# Engineering a minibinder against an SRPBCC domain-containing protein

The target is an SRPBCC domain-containing protein from Dyadobacter.

Target sequence: MDQPLFVTNSITINAPAPAVWDALVNPEKTKQYMFGCEAISTWQPGDELLWKGVADGQEVVYVKGNVISIDQGKRLEYTTFDPNDASMEDVAENHLHVIYELREENGQTILTASQGDFATVARGKDRYEEVFNGGLGWTPMLEKIKAMLES

Starting binder sequence: SEEELEELREKYRRYVRELEERREEYREEGDEEELERVERRLRRARRDPLFAGLDGVENPKVPSTPEEIREFMVVNQ

The two are predicted to dock like this:
Amino acid sequence: MDQPLFVTNSITINAPAPAVWDALVNPEKTKQYMFGCEAISTWQPGDELLWKGVADGQEVVYVKGNVISIDQGKRLEYTTFDPNDASMEDVAENHLHVIYELREENGQTILTASQGDFATVARGKDRYEEVFNGGLGWTPMLEKIKAMLES
Amino acid sequence: SEEELEELREKYRRYVRELEERREEYREEGDEEELERVERRLRRARRDPLFAGLDGVENPKVPSTPEEIREFMVVNQ
Repeated sequence: MDQPLFVTNSITINAPAPAVWDALVNPEKTKQYMFGCEAISTWQPGDELLWKGVADGQEVVYVKGNVISIDQGKRLEYTTFDPNDASMEDVAENHLHVIYELREENGQTILTASQGDFATVARGKDRYEEVFNGGLGWTPMLEKIKAMLES
Repeated sequence: SEEELEELREKYRRYVRELEERREEYREEGDEEELERVERRLRRARRDPLFAGLDGVENPKVPSTPEEIREFMVVNQ
């Protein structure tokens, strides 16, 4: 029996939902918490998403994927794949999904991040353990976003 | 909250200690594949700016080379 396997974490950010949303889709913001990498996309369903950085003077595409769905200011889903991993075929079955959801409460935003389904992808158990990170999951990333927006 | 951050940092310390123990076990067993996996996890844990100061180190080791950045970028984005 194939059971879904996702890593899901939430954080409360003292900022309105539009500001949190901007942090997710604006490359000027993503580079501040994603190790200098910019999320480059039109953000239209089906279109490509590239995570690009500059290291040692070279432009590098570290992660690629496609936008699956977008509900402006509320929900974003996209896929991810490491184009530099020669051991893994670039097919939809090997792409992970990332889902962000925003909910506004009392002038604050609850940001929930989910990643998976690790039960269906190549090397899913190992990749799950990498993201699960001893129980930390996405929380270190979410804390970086929070710190950026509350600074 | 400060309490939530301290709980996160304590989880992190326990995780790093566990990884160090696993590393020694895999070294003794000669399991090169698992050893490489655990060492990669340790490198990331020790270079995460959010947690770098937890072991008394004041200068966090921010990833800067393509290899270092890739180790973070392929995990969650």

All structures and binding outcomes described here come from computation, and none has been measured.

## 1. Aspartate 48 to proline

The starting binder is the first incumbent, meaning the best design so far. Its Asp48 lies in a loop and forms a salt bridge with target Lys144. The computed binding call for changing aspartate 48 to proline is a loss.

The variant cannot be placed reliably on the target, so its contacts are unknown. Proline removes the negative charge and restricts the backbone, and either effect could be responsible. Asp48 stays.

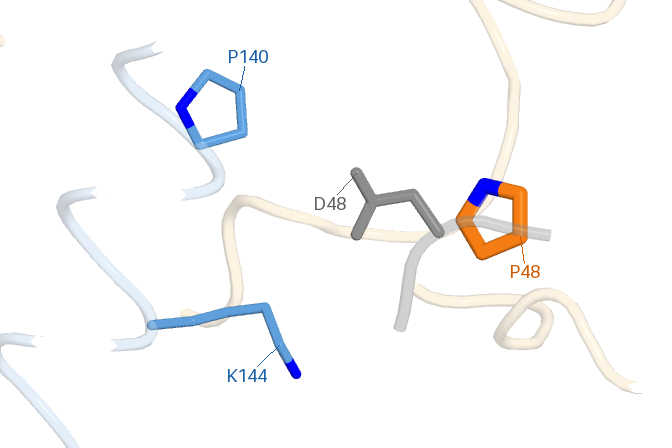
Binder aspartate 48 (gray, the old side chain) to proline (orange, the new one), with target Pro140 and Lys144 in blue. Here and below, any dashes link polar atoms that lie close in one sampled model; a bond that most other predictions lack is treated as absent in the text.

## 2. Leucine 8 to alanine

Binder Leu8, in helix 1, rests against target Leu136 and Thr139. It would seem that changing leucine 8 to alanine leaves predicted affinity lower.

No dependable complex emerges. Alanine's methyl group is probably too short to cover the nonpolar surface that leucine reaches, and the incumbent stands.

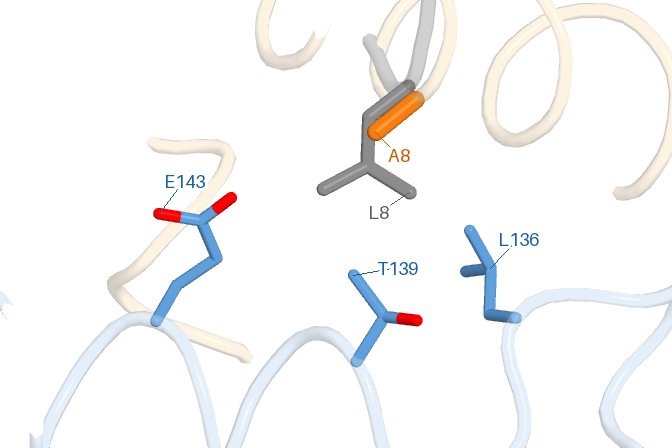
Binder leucine 8 to alanine, with target Leu136, Thr139 and Glu143.

## 3. Valine 75 to glutamine

In helix 4, binder Val75 contacts target Val131, while its backbone hydrogen bonds to target Gln115. Changing valine 75 to glutamine is expected to lower affinity for the target.

The bound arrangement becomes uncertain. Glutamine has the same backbone groups as valine, so the likelier difficulty is a longer, polar side chain beside a hydrophobic partner. Val75 is retained.

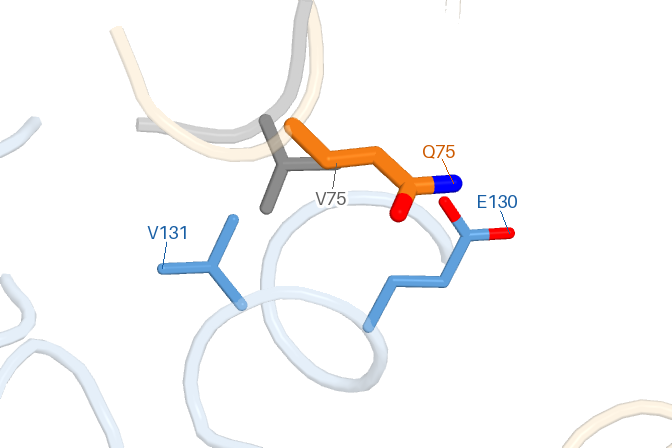
Binder valine 75 to glutamine, with target Glu130 and Val131.

## 4. Glutamate 4 to arginine

This design changes glutamate 4 to arginine in binder helix 1, where the glutamate has no lasting contact with the target. Next to the incumbent, the variant is predicted to bind better.

Arg4 forms a salt bridge with target Glu143, so the charge reversal plausibly turns an acidic neighbor into a partner. At the other end of the binder, Gln77 gains contact with target Met34 and hydrogen bonds to target Trp51 and Tyr78, while giving up a backbone bond to Tyr78 and packing against target Thr80. This design becomes the incumbent.

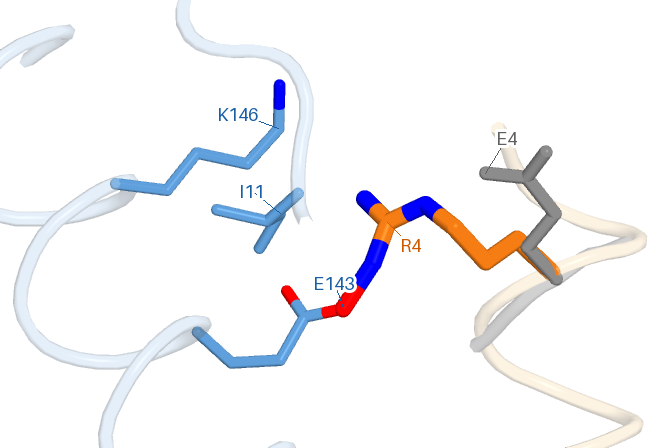
Binder glutamate 4 to arginine, with target Ile11, Glu143 and Lys146.

## 5. Aromatic side chains at positions 37, 40 and 51

The changes are arginine 37 to tyrosine, arginine 40 to tyrosine and phenylalanine 51 to tryptophan. In binder helix 2, Arg37 and Arg40 form salt bridges with target Asp126 and Glu130, respectively. Binder Phe51, in helix 3, lies against target Leu136 and Pro140. The computed verdict is greatly reduced binding.

The modelling yields no trustworthy placement. Lost charge pairing, crowding by the larger tryptophan ring, or both could be the cause. All three changes are dropped.

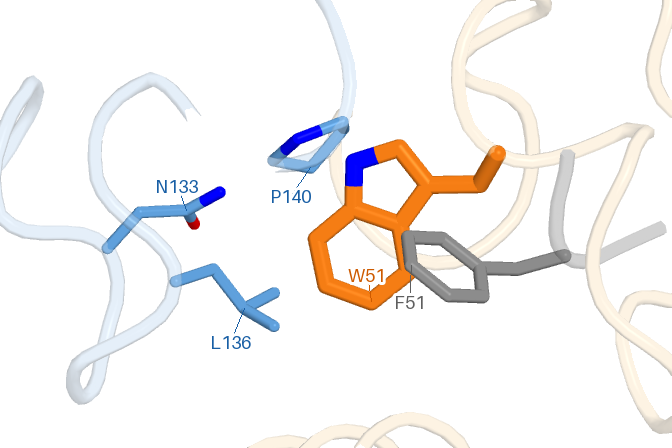
Binder phenylalanine 51 to tryptophan, superimposed on the earlier design's pose, with target Asn133, Leu136 and Pro140.

## 6. Arginine 4 to methionine and leucine 8 to valine

In binder helix 1, Arg4 pairs with target Glu143, and Leu8 touches target Leu136, Thr139 and Glu143. Changing arginine 4 to methionine together with leucine 8 to valine seems to diminish predicted affinity sharply.

The new contacts cannot be established. Removing a charge and shortening a hydrophobic side chain may loosen this helix's hold at both positions, although their shares cannot be separated. Neither change is kept.

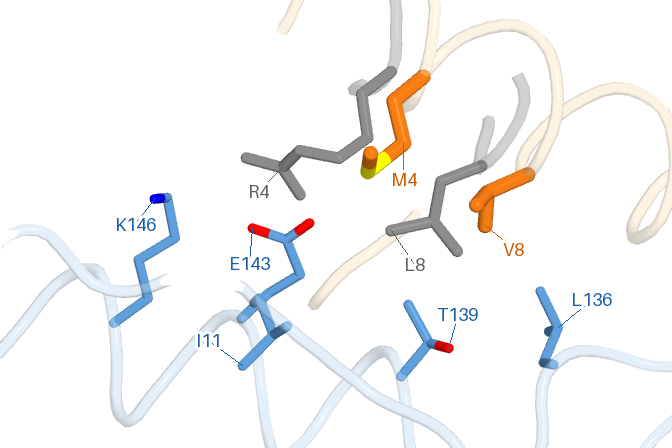
Binder leucine 8 to valine and arginine 4 to methionine, with target Leu136, Thr139, Glu143 and Lys146.

## 7. Proline 49 to tyrosine

Binder Pro49, in helix 3, only grazes target Lys144. The computed binding call for proline 49 to tyrosine is essentially no change.

Tyr49 finds no steady partner. Elsewhere, gains such as binder Phe51 meeting target Phe35 accompany losses such as binder Leu8 leaving target Leu136. Position 49 appears peripheral, and the incumbent keeps its proline.

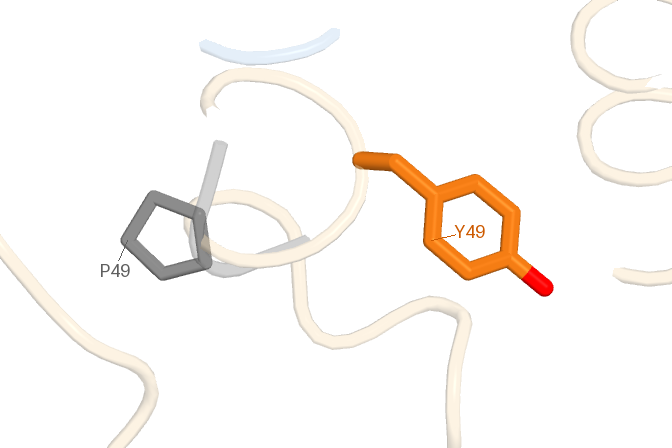
Binder proline 49 to tyrosine, with the old binder superimposed on the new pose and no target residue near enough to draw.

## 8. Glutamine 77 to leucine

The binder's terminal Gln77 nestles against target Met34, Trp51 and Val63. Its side chain hydrogen bonds to target Trp51, Tyr78 and Tyr100, and its backbone to target Thr80 and Gln115. It would seem that glutamine 77 to leucine leaves modelled affinity lower.

Leucine preserves the packing and backbone bonds, but its side chain cannot hydrogen bond. Although some contacts also lapse elsewhere, this suggests that the site needs a polar group as well as bulk. Gln77 stays.

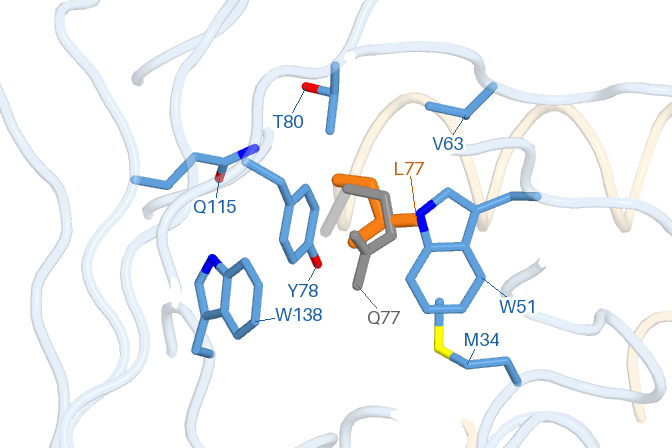
Binder glutamine 77 to leucine, with target residues including Met34, Trp51, Val63 and Tyr78.

## 9. Glutamine 77 to glutamate

Glutamine 77 to glutamate preserves shape but replaces the amide that bonds to target Trp51, Tyr78 and Tyr100. This change in the binder is expected to lower affinity greatly.

No reliable binding mode is found. Glutamate's carboxylate cannot donate a hydrogen bond, and its charge is probably costly to bury. Together with the leucine result, this points to a preference for the neutral amide, which is retained.

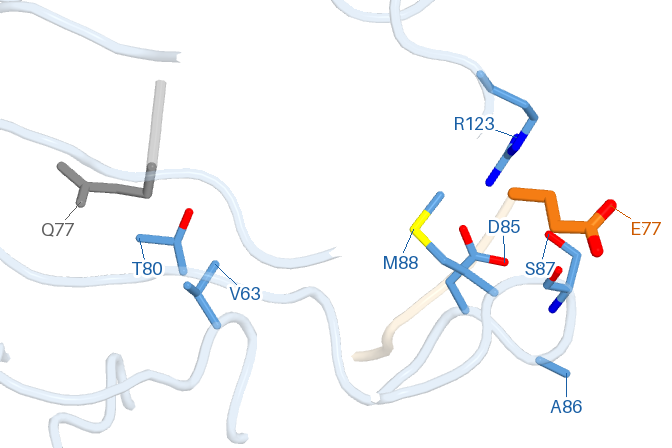
Binder glutamine 77 to glutamate, superimposed on the earlier design's pose, with target residues including Val63, Thr80, Asp85 and Arg123.

## 10. Leucine 8 to alanine and proline 49 to leucine

This design combines leucine 8 to alanine with proline 49 to leucine. Binder Leu8 contacts target Leu136, Thr139 and Glu143, whereas binder Pro49 just brushes target Lys144. Next to the incumbent, the variant is predicted to bind far worse.

Its position on the target is unresolved. Design 2 makes Ala8 a suspect, but that loss is smaller and occurs in a different background, so Leu49 may contribute. Both changes are discarded.

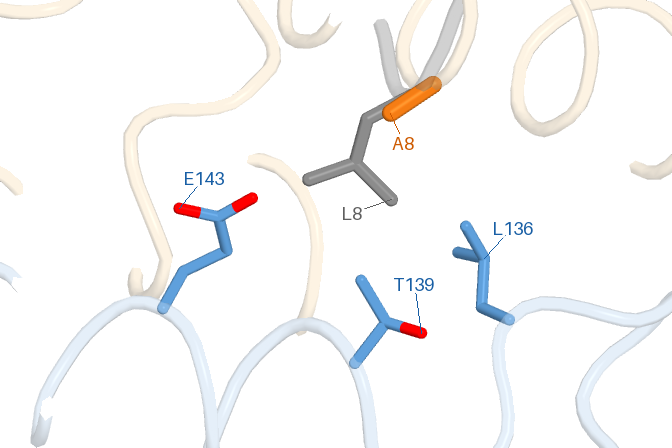
Binder leucine 8 to alanine, shown beside target Leu136, Thr139 and Glu143.

## 11. Arginine 40 to tyrosine

Binder Arg40 forms a salt bridge from helix 2 to target Glu130. The computed verdict on arginine 40 to tyrosine, now made alone, is reduced binding.

Tyr40 still reaches target Glu130, but through a hydrogen bond, which may be an inadequate substitute for a charge pair. Among other shifts, binder Arg41 loses its bridge to target Asp126. Arg40 remains.

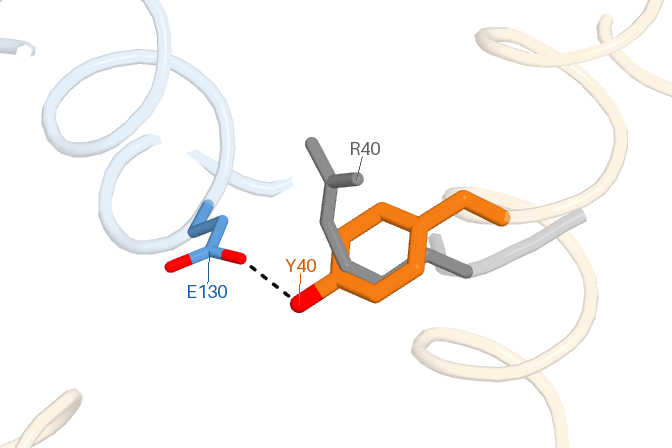
Binder arginine 40 to tyrosine beside target Glu130, with the old binder superimposed on the new pose.

## 12. Arginine 44 to glutamine

One helical turn along, binder Arg44 also pairs with target Glu130. Arginine 44 to glutamine seems to diminish predicted affinity.

The shorter, neutral glutamine scarcely reaches that glutamate, and binder Val75 loses its backbone bond to target Gln115. As in design 11, a reasonable inference is that this acidic patch favors positive charge on helix 2. The incumbent holds.

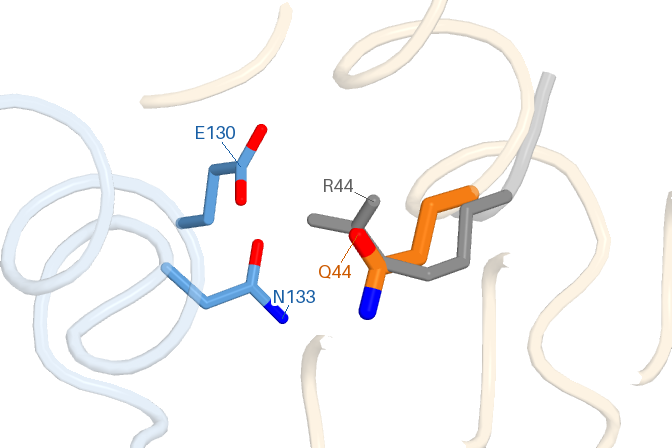
Binder arginine 44 to glutamine, with target Glu130 and Asn133.

## 13. Asparagine 76 to tyrosine

Binder Asn76, at the end of helix 4, leans on target Trp138. The computed binding call for asparagine 76 to tyrosine is a gain.

Tyr76 fits against target Phe35, Val131 and Met141 and hydrogen bonds to target Asn133. Its ring probably fills hydrophobic space that asparagine leaves open, while still offering a polar group. Tyr76 joins Arg4 in the new incumbent.

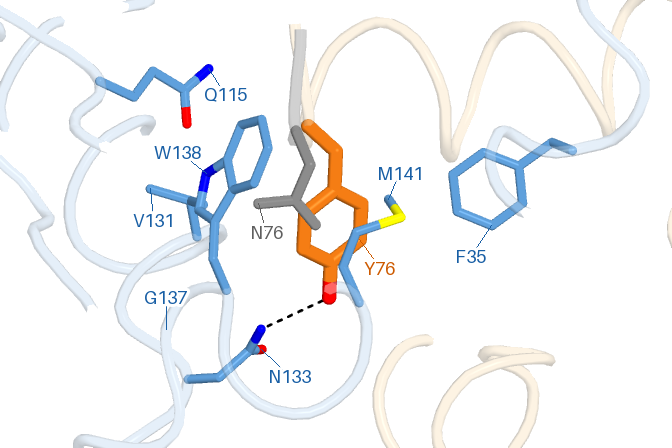
Binder asparagine 76 to tyrosine, with target Phe35, Val131, Asn133, Trp138 and Met141.

## 14. Changes at positions 15, 69 and 72

The changes are tyrosine 15 to aspartate in binder helix 1, with isoleucine 69 to valine and phenylalanine 72 to tyrosine in helix 4. Tyr15 covers target Asn133 and Gly134, Ile69 meets target Tyr62, and Phe72 meets target Phe35. It would seem that the combination leaves predicted affinity much lower.

There is no credible complex to inspect. Removing a ring, trimming a hydrophobic side chain and adding a hydroxyl could each disturb packing, so none can be singled out. The incumbent is unchanged.

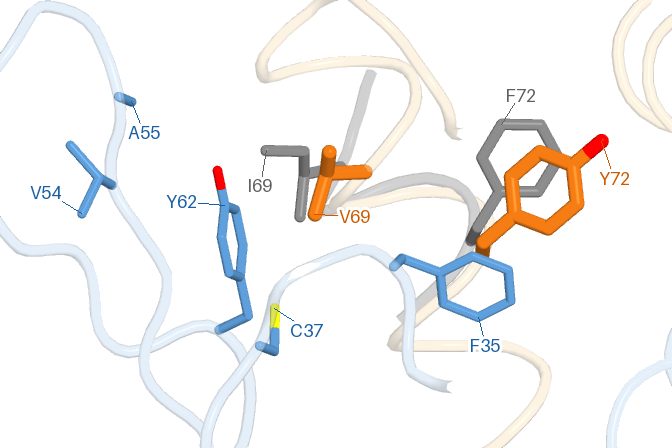
Binder isoleucine 69 to valine and phenylalanine 72 to tyrosine, with target residues including Phe35, Cys37 and Tyr62.

## 15. Changes at positions 45, 48 and 66

This design changes alanine 45 to valine, aspartate 48 to glutamate and proline 66 to arginine. In the binder, Ala45 of helix 2 has no steady target partner, the loop residue Asp48 now only skims target Phe35, and Pro66 of helix 4 touches target Ala55. Together, the changes are expected to raise affinity.

Val45 lightly touches target Asn133, Glu48 rests on target Pro140, and Arg66 lies against target Val60 and Tyr62. Binder Tyr76 also picks up target Trp138. The reach of larger side chains may explain the gain, but no single change can take the credit. All three are carried forward.

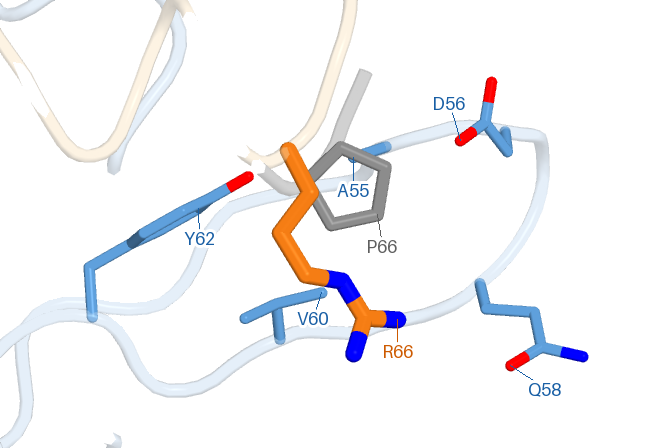
Binder proline 66 to arginine, with target Ala55, Asp56, Gln58, Val60 and Tyr62.

## 16. Tyrosine 76 to glutamine

Binder Tyr76 now contacts target Phe35, Trp138 and Met141 and hydrogen bonds to target Asn133. Next to the incumbent, the tyrosine 76 to glutamine variant is predicted to bind far worse.

Gln76 touches target Met34, Phe35 and Met141, but lacks both the tryptophan contact and the hydrogen bond. With asparagine and glutamine each falling short of tyrosine, the site appears to favor a broad ring with a polar tip. Tyr76 is kept.

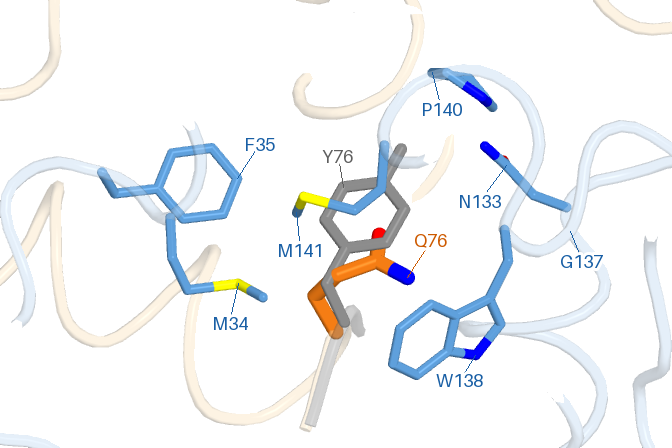
Binder tyrosine 76 to glutamine, with target Met34, Phe35, Asn133, Trp138 and Met141.

## 17. Arginine 4 to histidine and arginine 41 to asparagine

Binder Arg4 pairs with target Glu143. Binder Arg41, in helix 2, lies against target Glu129 and Glu130 and forms a salt bridge with the latter. The computed verdict on arginine 4 to histidine plus arginine 41 to asparagine is reduced binding.

His4 makes a hydrogen bond to target Glu143 in place of the bridge, and Asn41 hardly reaches target Glu130. Weaker electrostatic attraction at either or both sites is the likely cause. Both arginines stay.

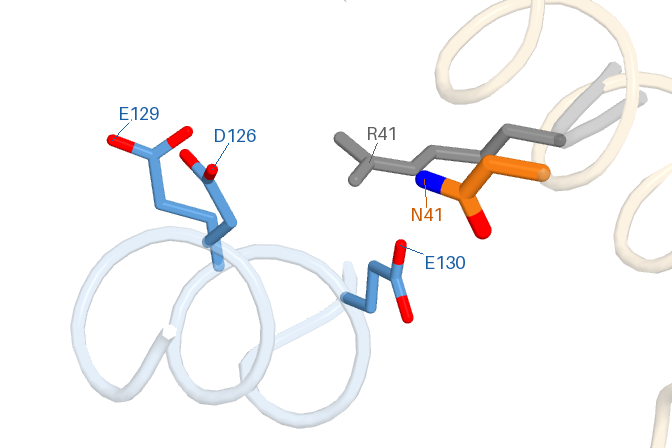
Binder arginine 41 to asparagine, with target Asp126, Glu129 and Glu130.

## 18. Leucine 50 to methionine

Binder Leu50, in helix 3, sits against target Pro140 and Glu143. Leucine 50 to methionine seems to leave predicted affinity about intact.

Methionine contacts the same residues, suggesting that either of these similarly sized hydrophobic side chains serves here. The incumbent retains leucine.

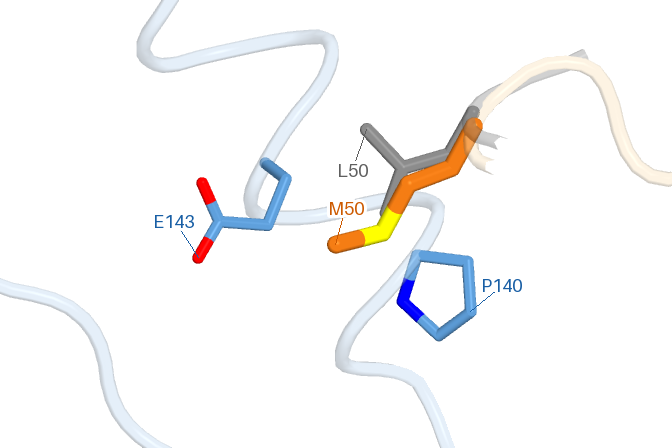
Binder leucine 50 to methionine, with target Pro140 and Glu143.

## 19. Aspartate 55 to methionine and valine 62 to proline

Neither binder Asp55, in helix 3, nor binder Val62, in a loop, has a persistent target contact. The computed binding call for aspartate 55 to methionine with valine 62 to proline is a gain.

The contacts do not explain it. Neither new residue engages the target steadily, and some interactions disappear, including the salt bridge from binder Arg44 to target Glu130. Proline might stiffen the loop, but that is conjecture, and the changes are not tested separately. Both are adopted.

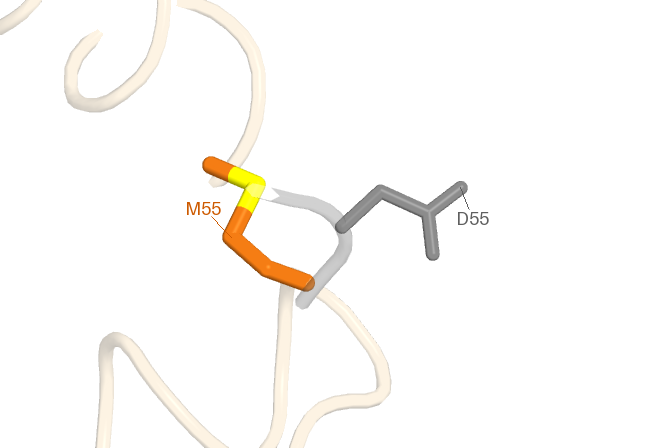
Binder aspartate 55 to methionine, with the old binder superimposed on the new pose and no target residue near enough to draw.

## The resulting binder

Design 19 is the best overall. It is predicted to bind far better than the starting binder, and its interface is modelled with confidence. It carries the new residues Arg4, Val45, Glu48, Met55, Pro62, Arg66 and Tyr76.

Final binder sequence: SEERLEELREKYRRYVRELEERREEYREEGDEEELERVERRLRRVRREPLFAGLMGVENPKPPSTREEIREFMVVYQ

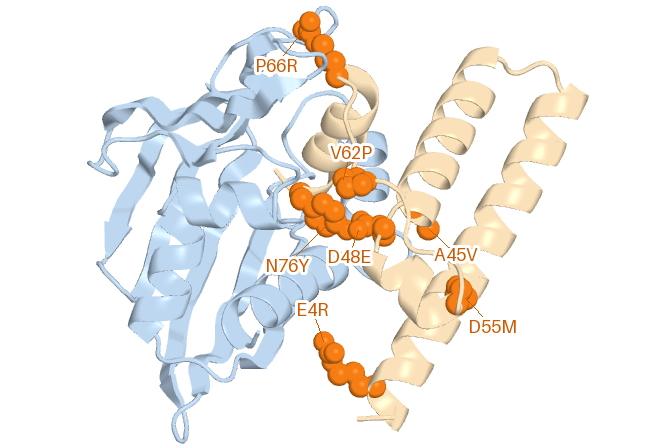
The whole final complex, with the target pale blue, the binder pale orange and side chains that differ from the start as orange spheres.

## What this target wants from a binder

The predictions favor a binder whose C-terminal end combines hydrophobic packing with hydrogen bonding. Position 76 does best with tyrosine, which lies among target Met34, Phe35, Trp138, Pro140 and Met141 and bonds to target Asn133. Position 77 does best with glutamine, whose neutral amide bonds to target Trp51 and Tyr78. Valine is preferred to glutamine at 75. Binder Ile69, Phe72 and Met73 extend the nonpolar surface over target Phe35, Trp51 and Tyr62, though their individual contributions are untested.

The predictions also favor positive charge opposite the target's acidic helices. Binder Arg4 faces target Glu143, and the arginines of helix 2 face target Asp126, Glu129 and Glu130. Individual salt bridges come and go, so the overall charge of that face may matter more than any one pair. Leucine is favored at binder position 8, near target Thr139, while position 50 accepts leucine or methionine and position 49 tolerates tyrosine.

The changes to avoid, on these predictions, are an acidic or purely hydrophobic side chain at binder position 77, an amide at 75 or 76, alanine at 8, proline at 48 and loss of positive charge at 40 or 44.